# Substitutions in a minibinder against an Acidithiobacillus ABM domain-containing protein

The target was an ABM domain-containing protein from Acidithiobacillus.

Target sequence: MIIRADIISQGNPDQIAERWVAAVRAQAAQPGFLEAKLHGIYRLINKTSYHFLSIIEWTDAEAYARSIGDTDCYAFLDVLPADPVANTYTLINSAQHQDNRFSPDHVTVINPYRIPVAEAGKYSDMWNESARHMEKKDGFVSAQLYQAVRESEDFHFVSRAEWQSEQRFMNQFDGTDFRKIIAPFEGIFSISLSRLHTHITKDILWTPNHQS

Starting binder sequence: MKEKEPFTKKELDKLIKELEKIVKKYKKAIPGVYDVDIVYDEKAVVLFVFMKRGKKRGVFIINKEMENKLEKFEKFLRKFLGKEFEKYKKKFK

The two are predicted to dock like this:
């Protein structure tokens, strides 16, 4: 599985979302497209402001490459504002509650993370320990850790963690256990809270307040 | 017969290092003109090459069975760059 992720920080959010939907629907017709999600940021916890995280999933590197060759990946970028931060990733770990059904009230915690490649193992170990902690908490839905395919000065890791609510996510910080797990890396996180804006599969176009 | 033979991790690591050397060499010699994305898994290495100005794009796909992988990519890249390569050709001796 190959994941393209775009961090989108400039431009008018409504225009970006509209253009994103049109471009991704065209990609959804391609062999090897799995799904795409546009996460709308509503709260920044640590650092820079951005409007969206776009995640598009493909079956493999060849499917991704052939799809881009046919649809022109720069046609997709032509609909984005200037200079999104974009990389390709693989899924290296995940955690999932037995009941992981989606609800519009769910919050997705986005954490893009800059780290030297030499520190990647320590970060992955910390994330795996944090995932085991998250799995035990009421309101946890799912989490994914993505690692960049190619070395990059930008975000080498991106993680998503879905919670039933913001309060359920914040309850992790009760006591000291979770804080101790994340402490070595907390200073360089770029955590944001988001809600799902759009979800596209081959068969589904979903938005939180779609009109007939 | 339908499945491509996968690279080992060691084979991939070596191939990616050599491809990155080629990419870096051409980016140093022809700065600011083009860029390359490299995406891969155990079955294929994909190089997406694009001009920073205009809409010219190319895709080069490498599987384990391909002969002369590095030579073929470099030839592809030179053809993709066209006039830009010819303009800076002396830097590649």
């Amino acid at each position: 599985m190959i994941i393209r992720a775009d961090i989108i920080s400039q431009g008018n959010p409504d225009q970006i979302a509209e253009r994103w939907v049109a471009a991704v629907r065209a990609q959804a017709a391609q062999p090897g497209f799995l799904e795409a999600k546009l996460h709308g940021i509503y709260r920044l916890i640590n650092k820079t402001s951005y409007h969206f995280l776009s995640i598009i999933e493909w079956t493999d590197a060849e499917a991704y490459a052939r799809s881009i060759g046919d649809t022109d990946c720069y046609a997709f970028l032509d609909v984005l504002p200037a200079d999104p931060v974009a990389n390709t990733y693989t899924l290296i770990n995940s955690a999932q509650h037995q009941d992981n059904r989606f609800s519009p009230d769910h919050v997705t915690v986005i954490n893009p993370y800059r780290i030297p490649v030499a520190e990647a193992g320590k970060y992955s170990d910390m994330w795996n320990e944090s995932a085991r902690h998250m799995e035990k908490k009421d309101g946890f839905v799912s989490a994914q850790l993505y690692q960049a395919v190619r070395e990059s000065e930008d975000f080498h890791f991106v993680s998503r963690a879905e919670w039933q609510s913001e309060q359920r996510f914040m309850n992790q910080f009760d006591g000291t256990d979770f804080r101790k797990i994340i402490a070595p890396f907390e200073g360089i996180f770029s955590i944001s809270l988001s809600r799902l804006h759009t979800h596209i599969t081959k068969d589904i176009l979903w938005t939180p307040n779609h009109q007939s | 017969m339908k499945e491509k033979e996968p690279f080992t991790k060691k084979e991939l690591d070596k191939l990616i290092k050599e491809l990155e050397k080629i990419v870096k060499k051409y980016k140093k010699a022809i700065p600011g003109v083009y860029d390359v994305d490299i995406v891969y898994d155990e079955k294929a290495v994909v190089l997406f090459v694009f001009m920073k100005r205009g809409k010219k794009r190319g895709v080069f796909i490498i599987n384990k069975e391909m002969e002369n992988k590095l030579e073929k990519f470099e030839k592809f890249l030179r053809k993709f760059l066209g006039k830009e390569f010819e303009k800076y050709k002396k830097k590649f001796k």

All structures and binding outcomes described here were computational predictions, and none had experimental support.

## The binder's first and second strands

The first variant introduced Ala44Asn into the starting design, which served as the initial template. Ala44, in the binder's second strand, only grazed target Ala61 and Glu62. The model estimated that the substitution diminished binding. Asparagine made the same marginal contacts, while binder Asp37 gained a salt bridge to target Arg150 and binder Val39 lost contact with target Ala61. The larger polar side chain may have disturbed the fit without finding a partner.

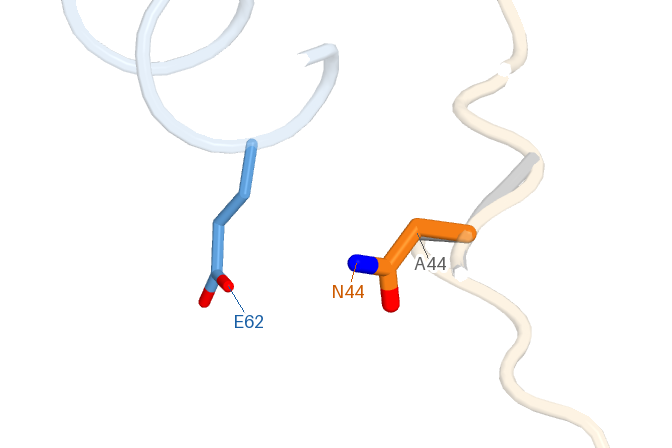
Ala44Asn beside target Glu62, with the old side chain in gray, the new one in orange and target residues in blue. Here and below, any dashes link polar atoms that lie close in one sampled model; the text goes by what most predictions agree on, which may be fewer bonds.

Phe48Ile replaced a second-strand ring that rested against target Ile68. The resulting binder was predicted to be stronger than the template. Isoleucine touched both Tyr64 and Ile68 of the target helix, and binder Lys55 came into contact with target Asp78. A compact, branched side chain probably fitted this hydrophobic surface better than the ring. This variant became the template.

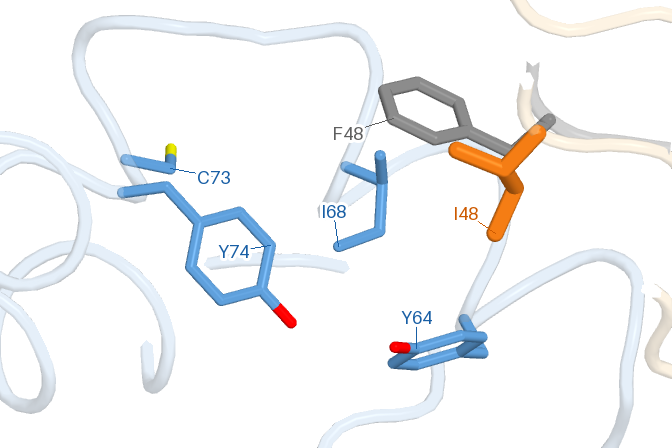
Phe48Ile with target Tyr64, Ile68, Cys73 and Tyr74.

Val39Leu lengthened a first-strand residue that lay against target Ile2, Tyr64 and Thr88. The model suggested that affinity fell. Leucine touched target Ala61 and Tyr64 but lost Ile2 and Thr88, and binder Ile48 separated from Tyr64. The site apparently suited the shorter shape of valine, which also favors a strand conformation.

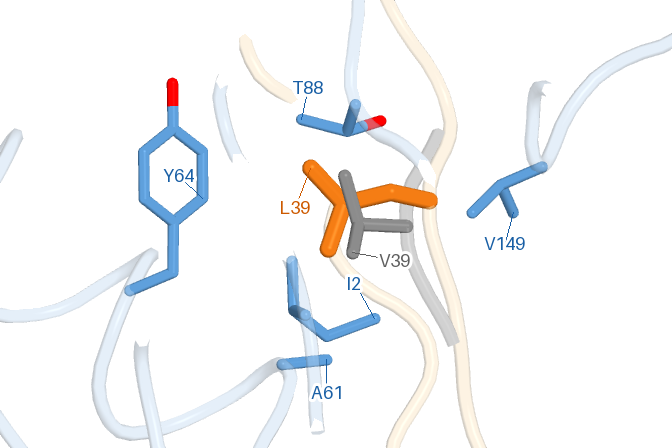
Val39Leu among target Ile2, Ala61, Tyr64, Thr88 and Val149.

Asp37Thr altered a first-strand residue that had only slight contact with target Tyr64, Thr88 and Arg150. Judged against the template, its predicted hold on the target was looser. Threonine leaned against Arg150, but the backbone hydrogen bond from binder Val36 to that arginine disappeared, as did the salt bridge between binder Lys55 and target Asp78. These losses may have outweighed the added packing.

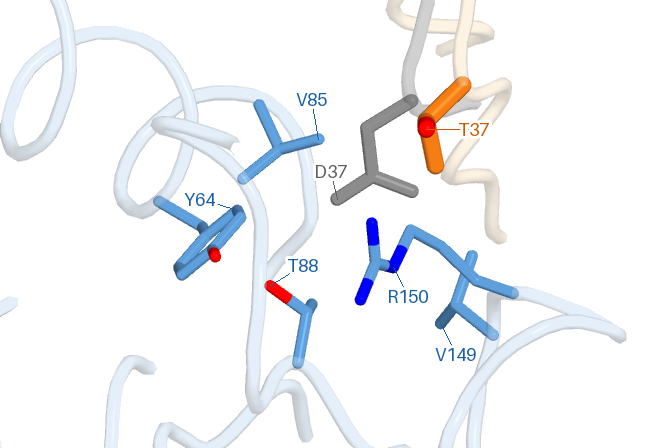
Asp37Thr with target Tyr64, Val85, Thr88, Val149 and Arg150.

## Charged and flanking positions

Arg57Met removed the charge from a third-strand residue that formed a salt bridge with target Asp78. The substitution was expected to weaken binding. Methionine settled against target Ile68 and Tyr74 instead, and this flexible hydrophobic contact apparently did not make up for what arginine had provided.

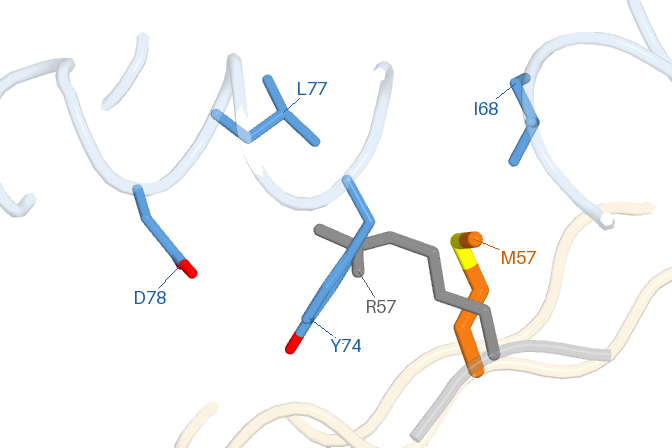
Arg57Met near target Ile68, Tyr74, Leu77 and Asp78.

Ala44Glu placed an acid in the second strand, where alanine had lightly brushed target Ala61. The model estimated that it greatly diminished binding. No reliable binding arrangement emerged, so new contacts could not be assigned. Repulsion from nearby target Glu62 was plausible, although the result with neutral asparagine suggested that added size also mattered.

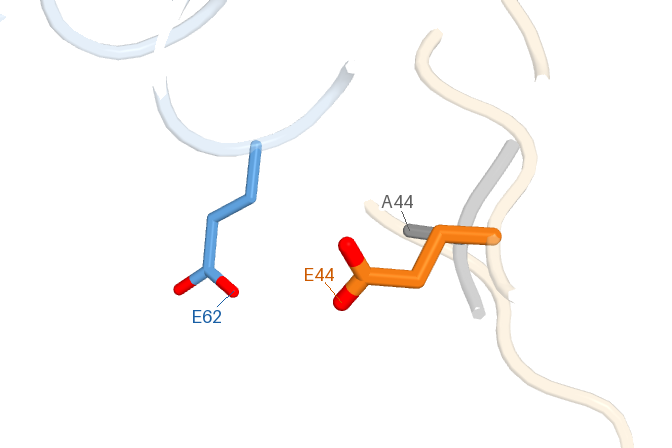
Ala44Glu beside target Glu62.

Arg57Tyr put an aromatic ring in place of the arginine paired with target Asp78. This binder was predicted to be comparable to the template, which was retained. Tyrosine lay against target Tyr74. The salt bridge therefore seemed replaceable, with contact between aromatic rings perhaps compensating where methionine had not.

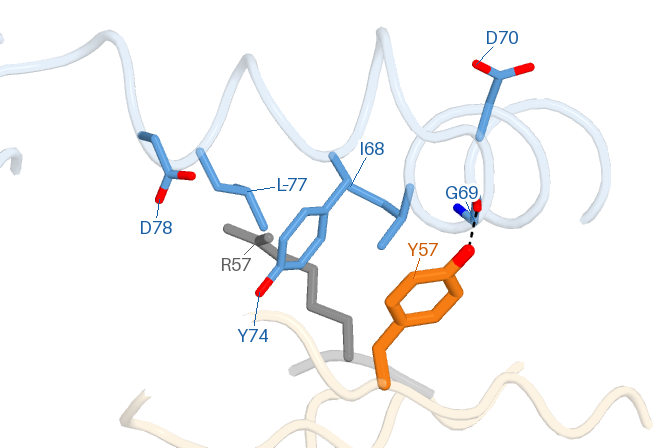
Arg57Tyr with target Ile68, Gly69, Asp70, Tyr74, Leu77 and Asp78.

The next variant combined Val36Asp in the first strand with Ile48Met in the second. Val36 had hydrogen-bonded through its backbone to target Arg150, and Ile48 had touched target Tyr64 and Ile68. The model suggested that the pair lowered affinity. Asp36 formed a salt bridge with Arg150, and Met48 kept the same partners as isoleucine. Binder Arg57 gained a salt bridge to target Asp72, while binder Lys55 lost its link to target Asp78. Both new residues favor strands less than the branched ones they replaced, but neither could be singled out as the cause.

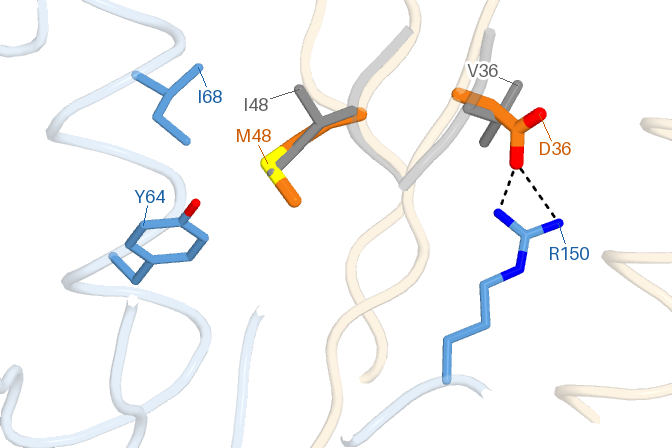
Val36Asp and Ile48Met with target Tyr64, Ile68 and Arg150.

Asp41Asn neutralized a first-strand residue that hydrogen-bonded to the backbone of target Ala61 while sitting close to the like charge of target Asp60. Against the template, the modelled hold was far looser. The binder could no longer be placed on the target with confidence. Ala61 lies at the start of a helix, where exposed backbone NH groups attract a carboxylate, so the charge probably contributed more there than it cost beside Asp60.

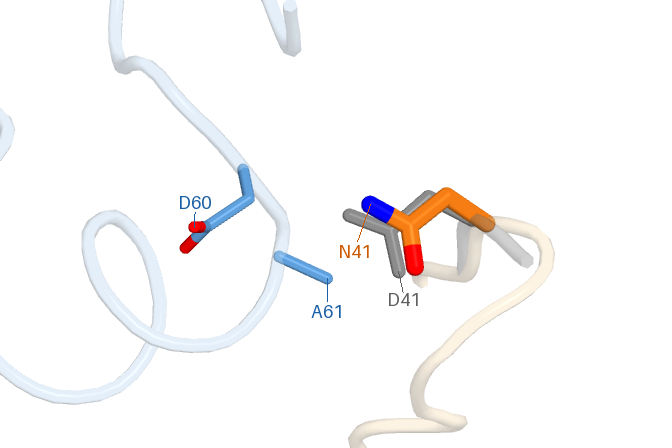
Asp41Asn next to target Asp60 and Ala61.

Glu20Asp shortened an acid in the binder's first helix that formed a salt bridge with target Arg150. The substitution was expected to strengthen binding. Aspartate kept the bridge and binder Ile61 gained contact with target Glu62, although the Val36 backbone hydrogen bond and the Lys55 salt bridge were lost from the binder's contacts. A shorter side chain may have held Arg150 with less flexibility, but the contacts gave no clear explanation. This variant became the template.

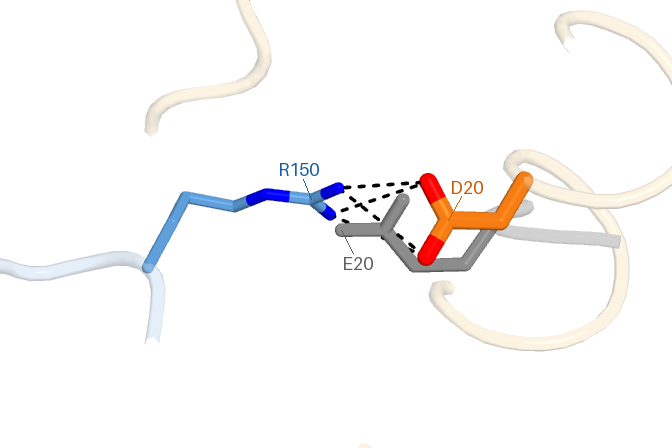
Glu20Asp and target Arg150.

## The sheet facing target Ala61 and Tyr64

Asp37Glu and Val46Ala were introduced together. Asp37, in the first strand, had no persistent target contact in this template, whereas Val46, in the second, rested on target Ala61 and Ala65. The model estimated that the combination greatly boosted binding. Glu37 lay against target Tyr64 and hydrogen-bonded to it, while Ala46 only skimmed the two alanines. Binder Val39, Ile48 and Arg57 gained contact with target Ala61, Ala65 and Gly69, respectively, and binder Asp41 was no longer close to the charge of target Asp60. The longer acid may have supplied reach while the smaller residue let the sheet approach the helix, but their contributions were not separated. Both were carried into the template.

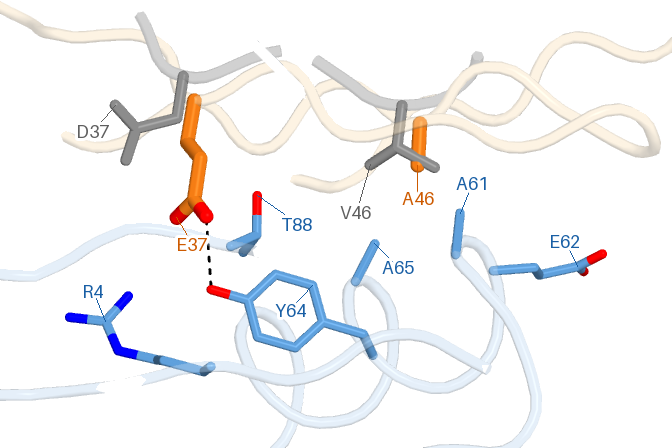
Asp37Glu and Val46Ala with target Arg4, Ala61, Glu62, Tyr64, Ala65 and Thr88.

Ala46Phe enlarged the second-strand residue that now only skimmed target Ala61 and Ala65. The binder was predicted to be much weaker than the template. The ring pressed against both alanines and target Glu62. However, binder Asp41 lost its hydrogen bond to Ala61, binder Lys43 lost its salt bridge to target Asp60, and binder Tyr40 separated from target Arg150. The ring probably acted as a wedge, gaining local contact at the expense of its neighbors.

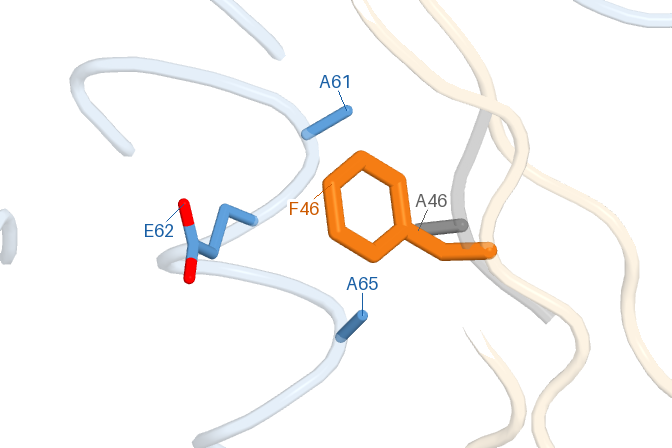
Ala46Phe against target Ala61, Glu62 and Ala65.

Asp41Lys reversed the charge of the residue that touched target Ala61 and hydrogen-bonded to its backbone. The model suggested that affinity fell sharply. The binder shifted on the target, leaving lysine in only faint contact with target Met1, Ala61 and Thr90. Binder Lys43 and Val59 also lost their respective links to target Asp60 and Arg66. Lysine cannot accept a hydrogen bond from a backbone NH, and any attraction to Asp60 apparently failed to compensate.

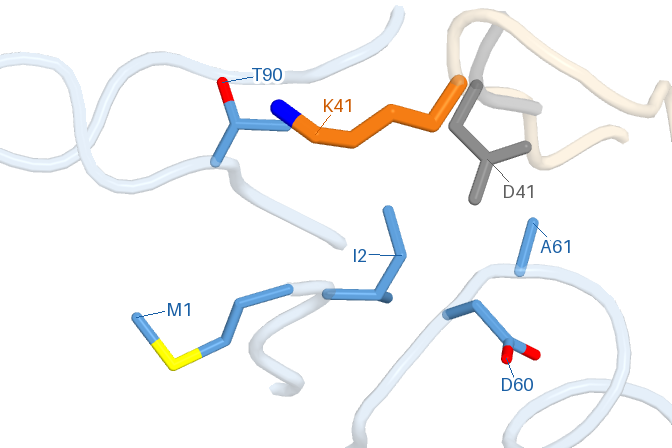
Asp41Lys with target Met1, Ile2, Asp60, Ala61 and Thr90.

Asp41Glu lengthened the same acid at the backbone of target Ala61. Its predicted hold was neither firmer nor looser than that of the template, so aspartate was retained. Glutamate preserved the hydrogen bond and also touched target Ile2, while binder Ala46 came against Ala61. Together with the asparagine and lysine variants, this suggested that the carboxylate mattered more than its exact reach.

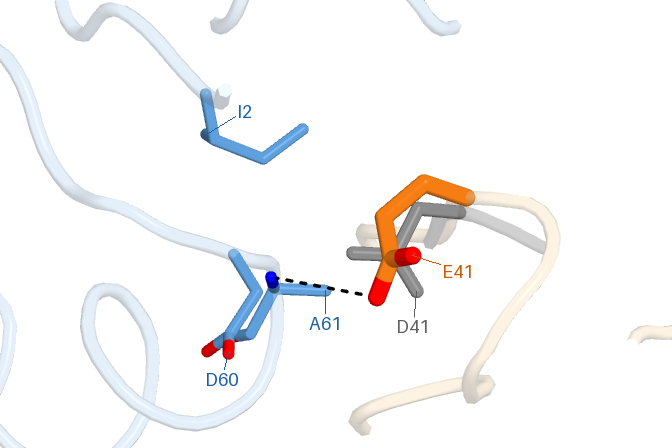
Asp41Glu with target Ile2, Asp60 and Ala61.

## Contacts along the target loop and helix

Tyr40Leu in the first strand was paired with Val59Ile in the third. Tyr40 had hydrogen-bonded to the backbone of target Val149 and lain against Val149 and Arg150, while Val59 had touched target Ala65 and Arg66. The pair was expected to weaken binding. Leu40 kept the packing but lost the hydrogen bond, and Ile59 added contact with target Gly69. The missing bond was a plausible cause, although neither substitution was examined alone.

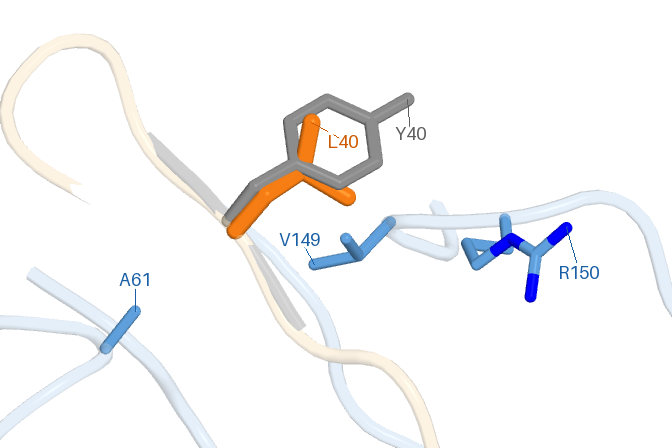
Tyr40Leu with target Ala61, Val149 and Arg150.

Ile61Arg introduced a positive charge in the binder's third strand, where isoleucine had rested against target Glu62. The model estimated that it greatly diminished binding. Arginine formed salt bridges with target Glu62 and Asp70, yet binder Lys43 lost its bridge to target Asp60 and binder Val59 parted from target Arg66. Exposed salt bridges often yield little net energy, and accommodating these may have disturbed the neighboring fit.

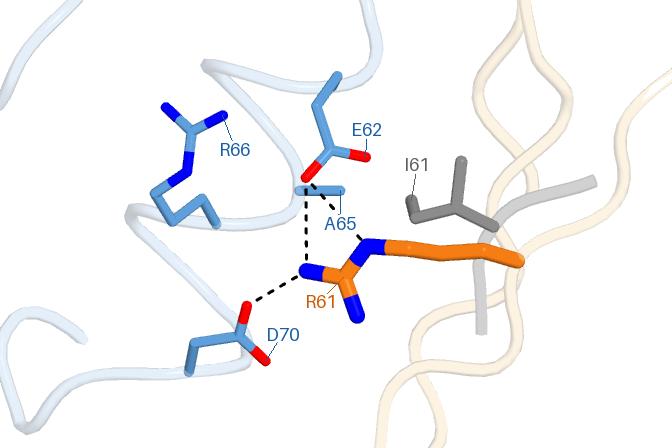
Ile61Arg with target Glu62, Ala65, Arg66 and Asp70.

Ile16Val trimmed a residue in the binder's first helix that was only just in contact with target Arg150. The binder was predicted to be comparable to the template, and the substitution was not kept. Valine made a similarly marginal contact, suggesting that the removed methyl group contributed little to the interface.

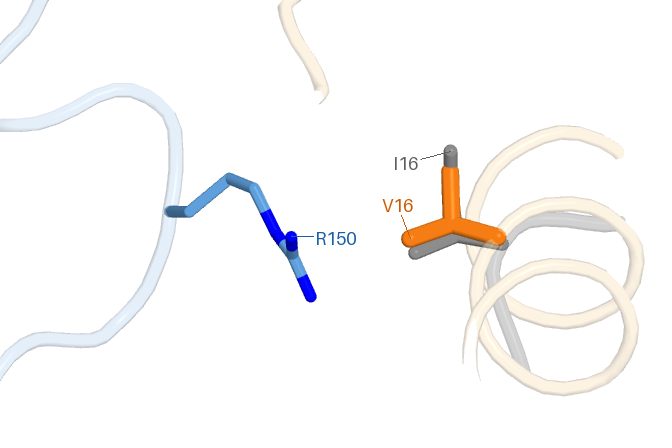
Ile16Val near target Arg150.

Ile48Phe restored the original ring at a second-strand position where isoleucine now touched target Tyr64, Ala65 and Ile68. The model suggested that affinity dropped steeply. Phenylalanine kept Ile68 but exchanged Tyr64 and Ala65 for target Gly69 and Tyr74. Binder Val39 gained contact with target Val149, whereas binder Glu37 lost its packing with Tyr64, Lys43 its bridge to target Asp60 and Arg57 its contact with Gly69. The ring was probably too bulky for the close fit against the helix, consistent with the earlier comparison at this position.

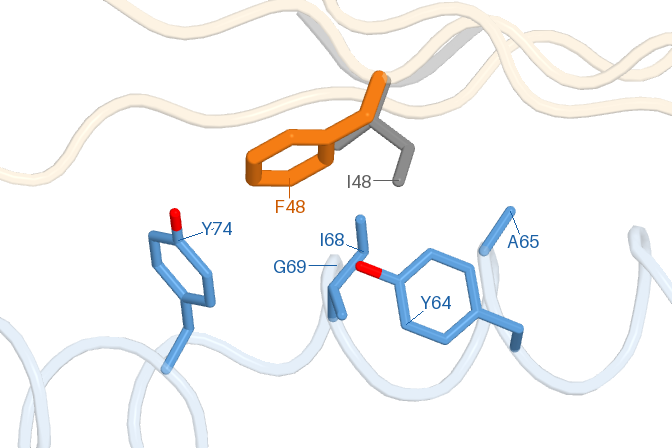
Ile48Phe with target Tyr64, Ala65, Ile68, Gly69 and Tyr74.

## The complete interface

The best design overall carried Glu20Asp, Asp37Glu, Val46Ala and Phe48Ile. It was predicted to bind far better than the starting design, and its interface was modelled with confidence.

Final binder sequence: MKEKEPFTKKELDKLIKELDKIVKKYKKAIPGVYDVEIVYDEKAVALIVFMKRGKKRGVFIINKEMENKLEKFEKFLRKFLGKEFEKYKKKFK

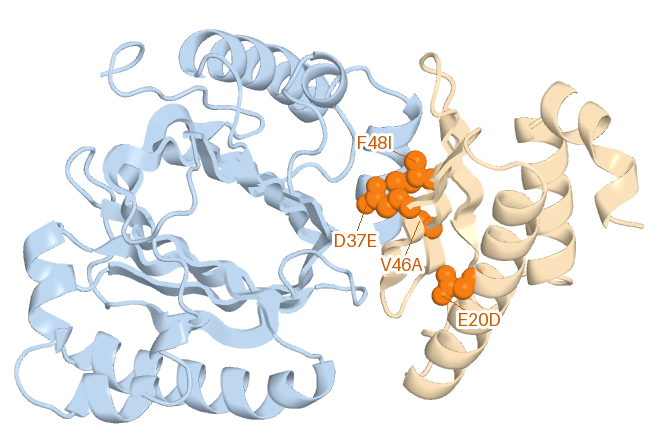
The whole final complex, with the target in pale blue, the binder in pale orange and side chains that differ from the start as orange spheres.

The predictions favored a binder sheet lying close against the target helix from Ala61 to Gly69, with compact hydrophobic side chains at its center. Binder Val39 fitted among target Ile2, Ala61, Tyr64 and Thr88, and binder Ile48 covered target Tyr64, Ala65 and Ile68. Binder Val59 and Ile61 extended this surface over target Arg66 and Glu62. Alanine was favored over the larger residues tried at binder position 44, and over phenylalanine at position 46.

Around this center, the predictions favored well-placed polar groups. Binder position 41 called for a carboxylate, either aspartate or glutamate, at the backbone of target Ala61, with binder Lys43 pairing with target Asp60 nearby. Binder Asp20 paired with target Arg150, against which binder Ile38 and Tyr40 also lay, and Tyr40 hydrogen-bonded to the backbone of target Val149. Binder Glu37 reached target Tyr64, although its benefit was seen only together with Ala46. At binder position 57, arginine, which in the final design hydrogen-bonded to the backbone of target Ile68, had been matched by tyrosine but not by methionine.

The predictions disfavored aromatic bulk at binder positions 46 and 48, leucine at 39, threonine at 37, loss of the negative charge at 41, an acid at 44 and arginine at 61. Added salt bridges or local packing were generally not favored when they came at the expense of neighboring contacts.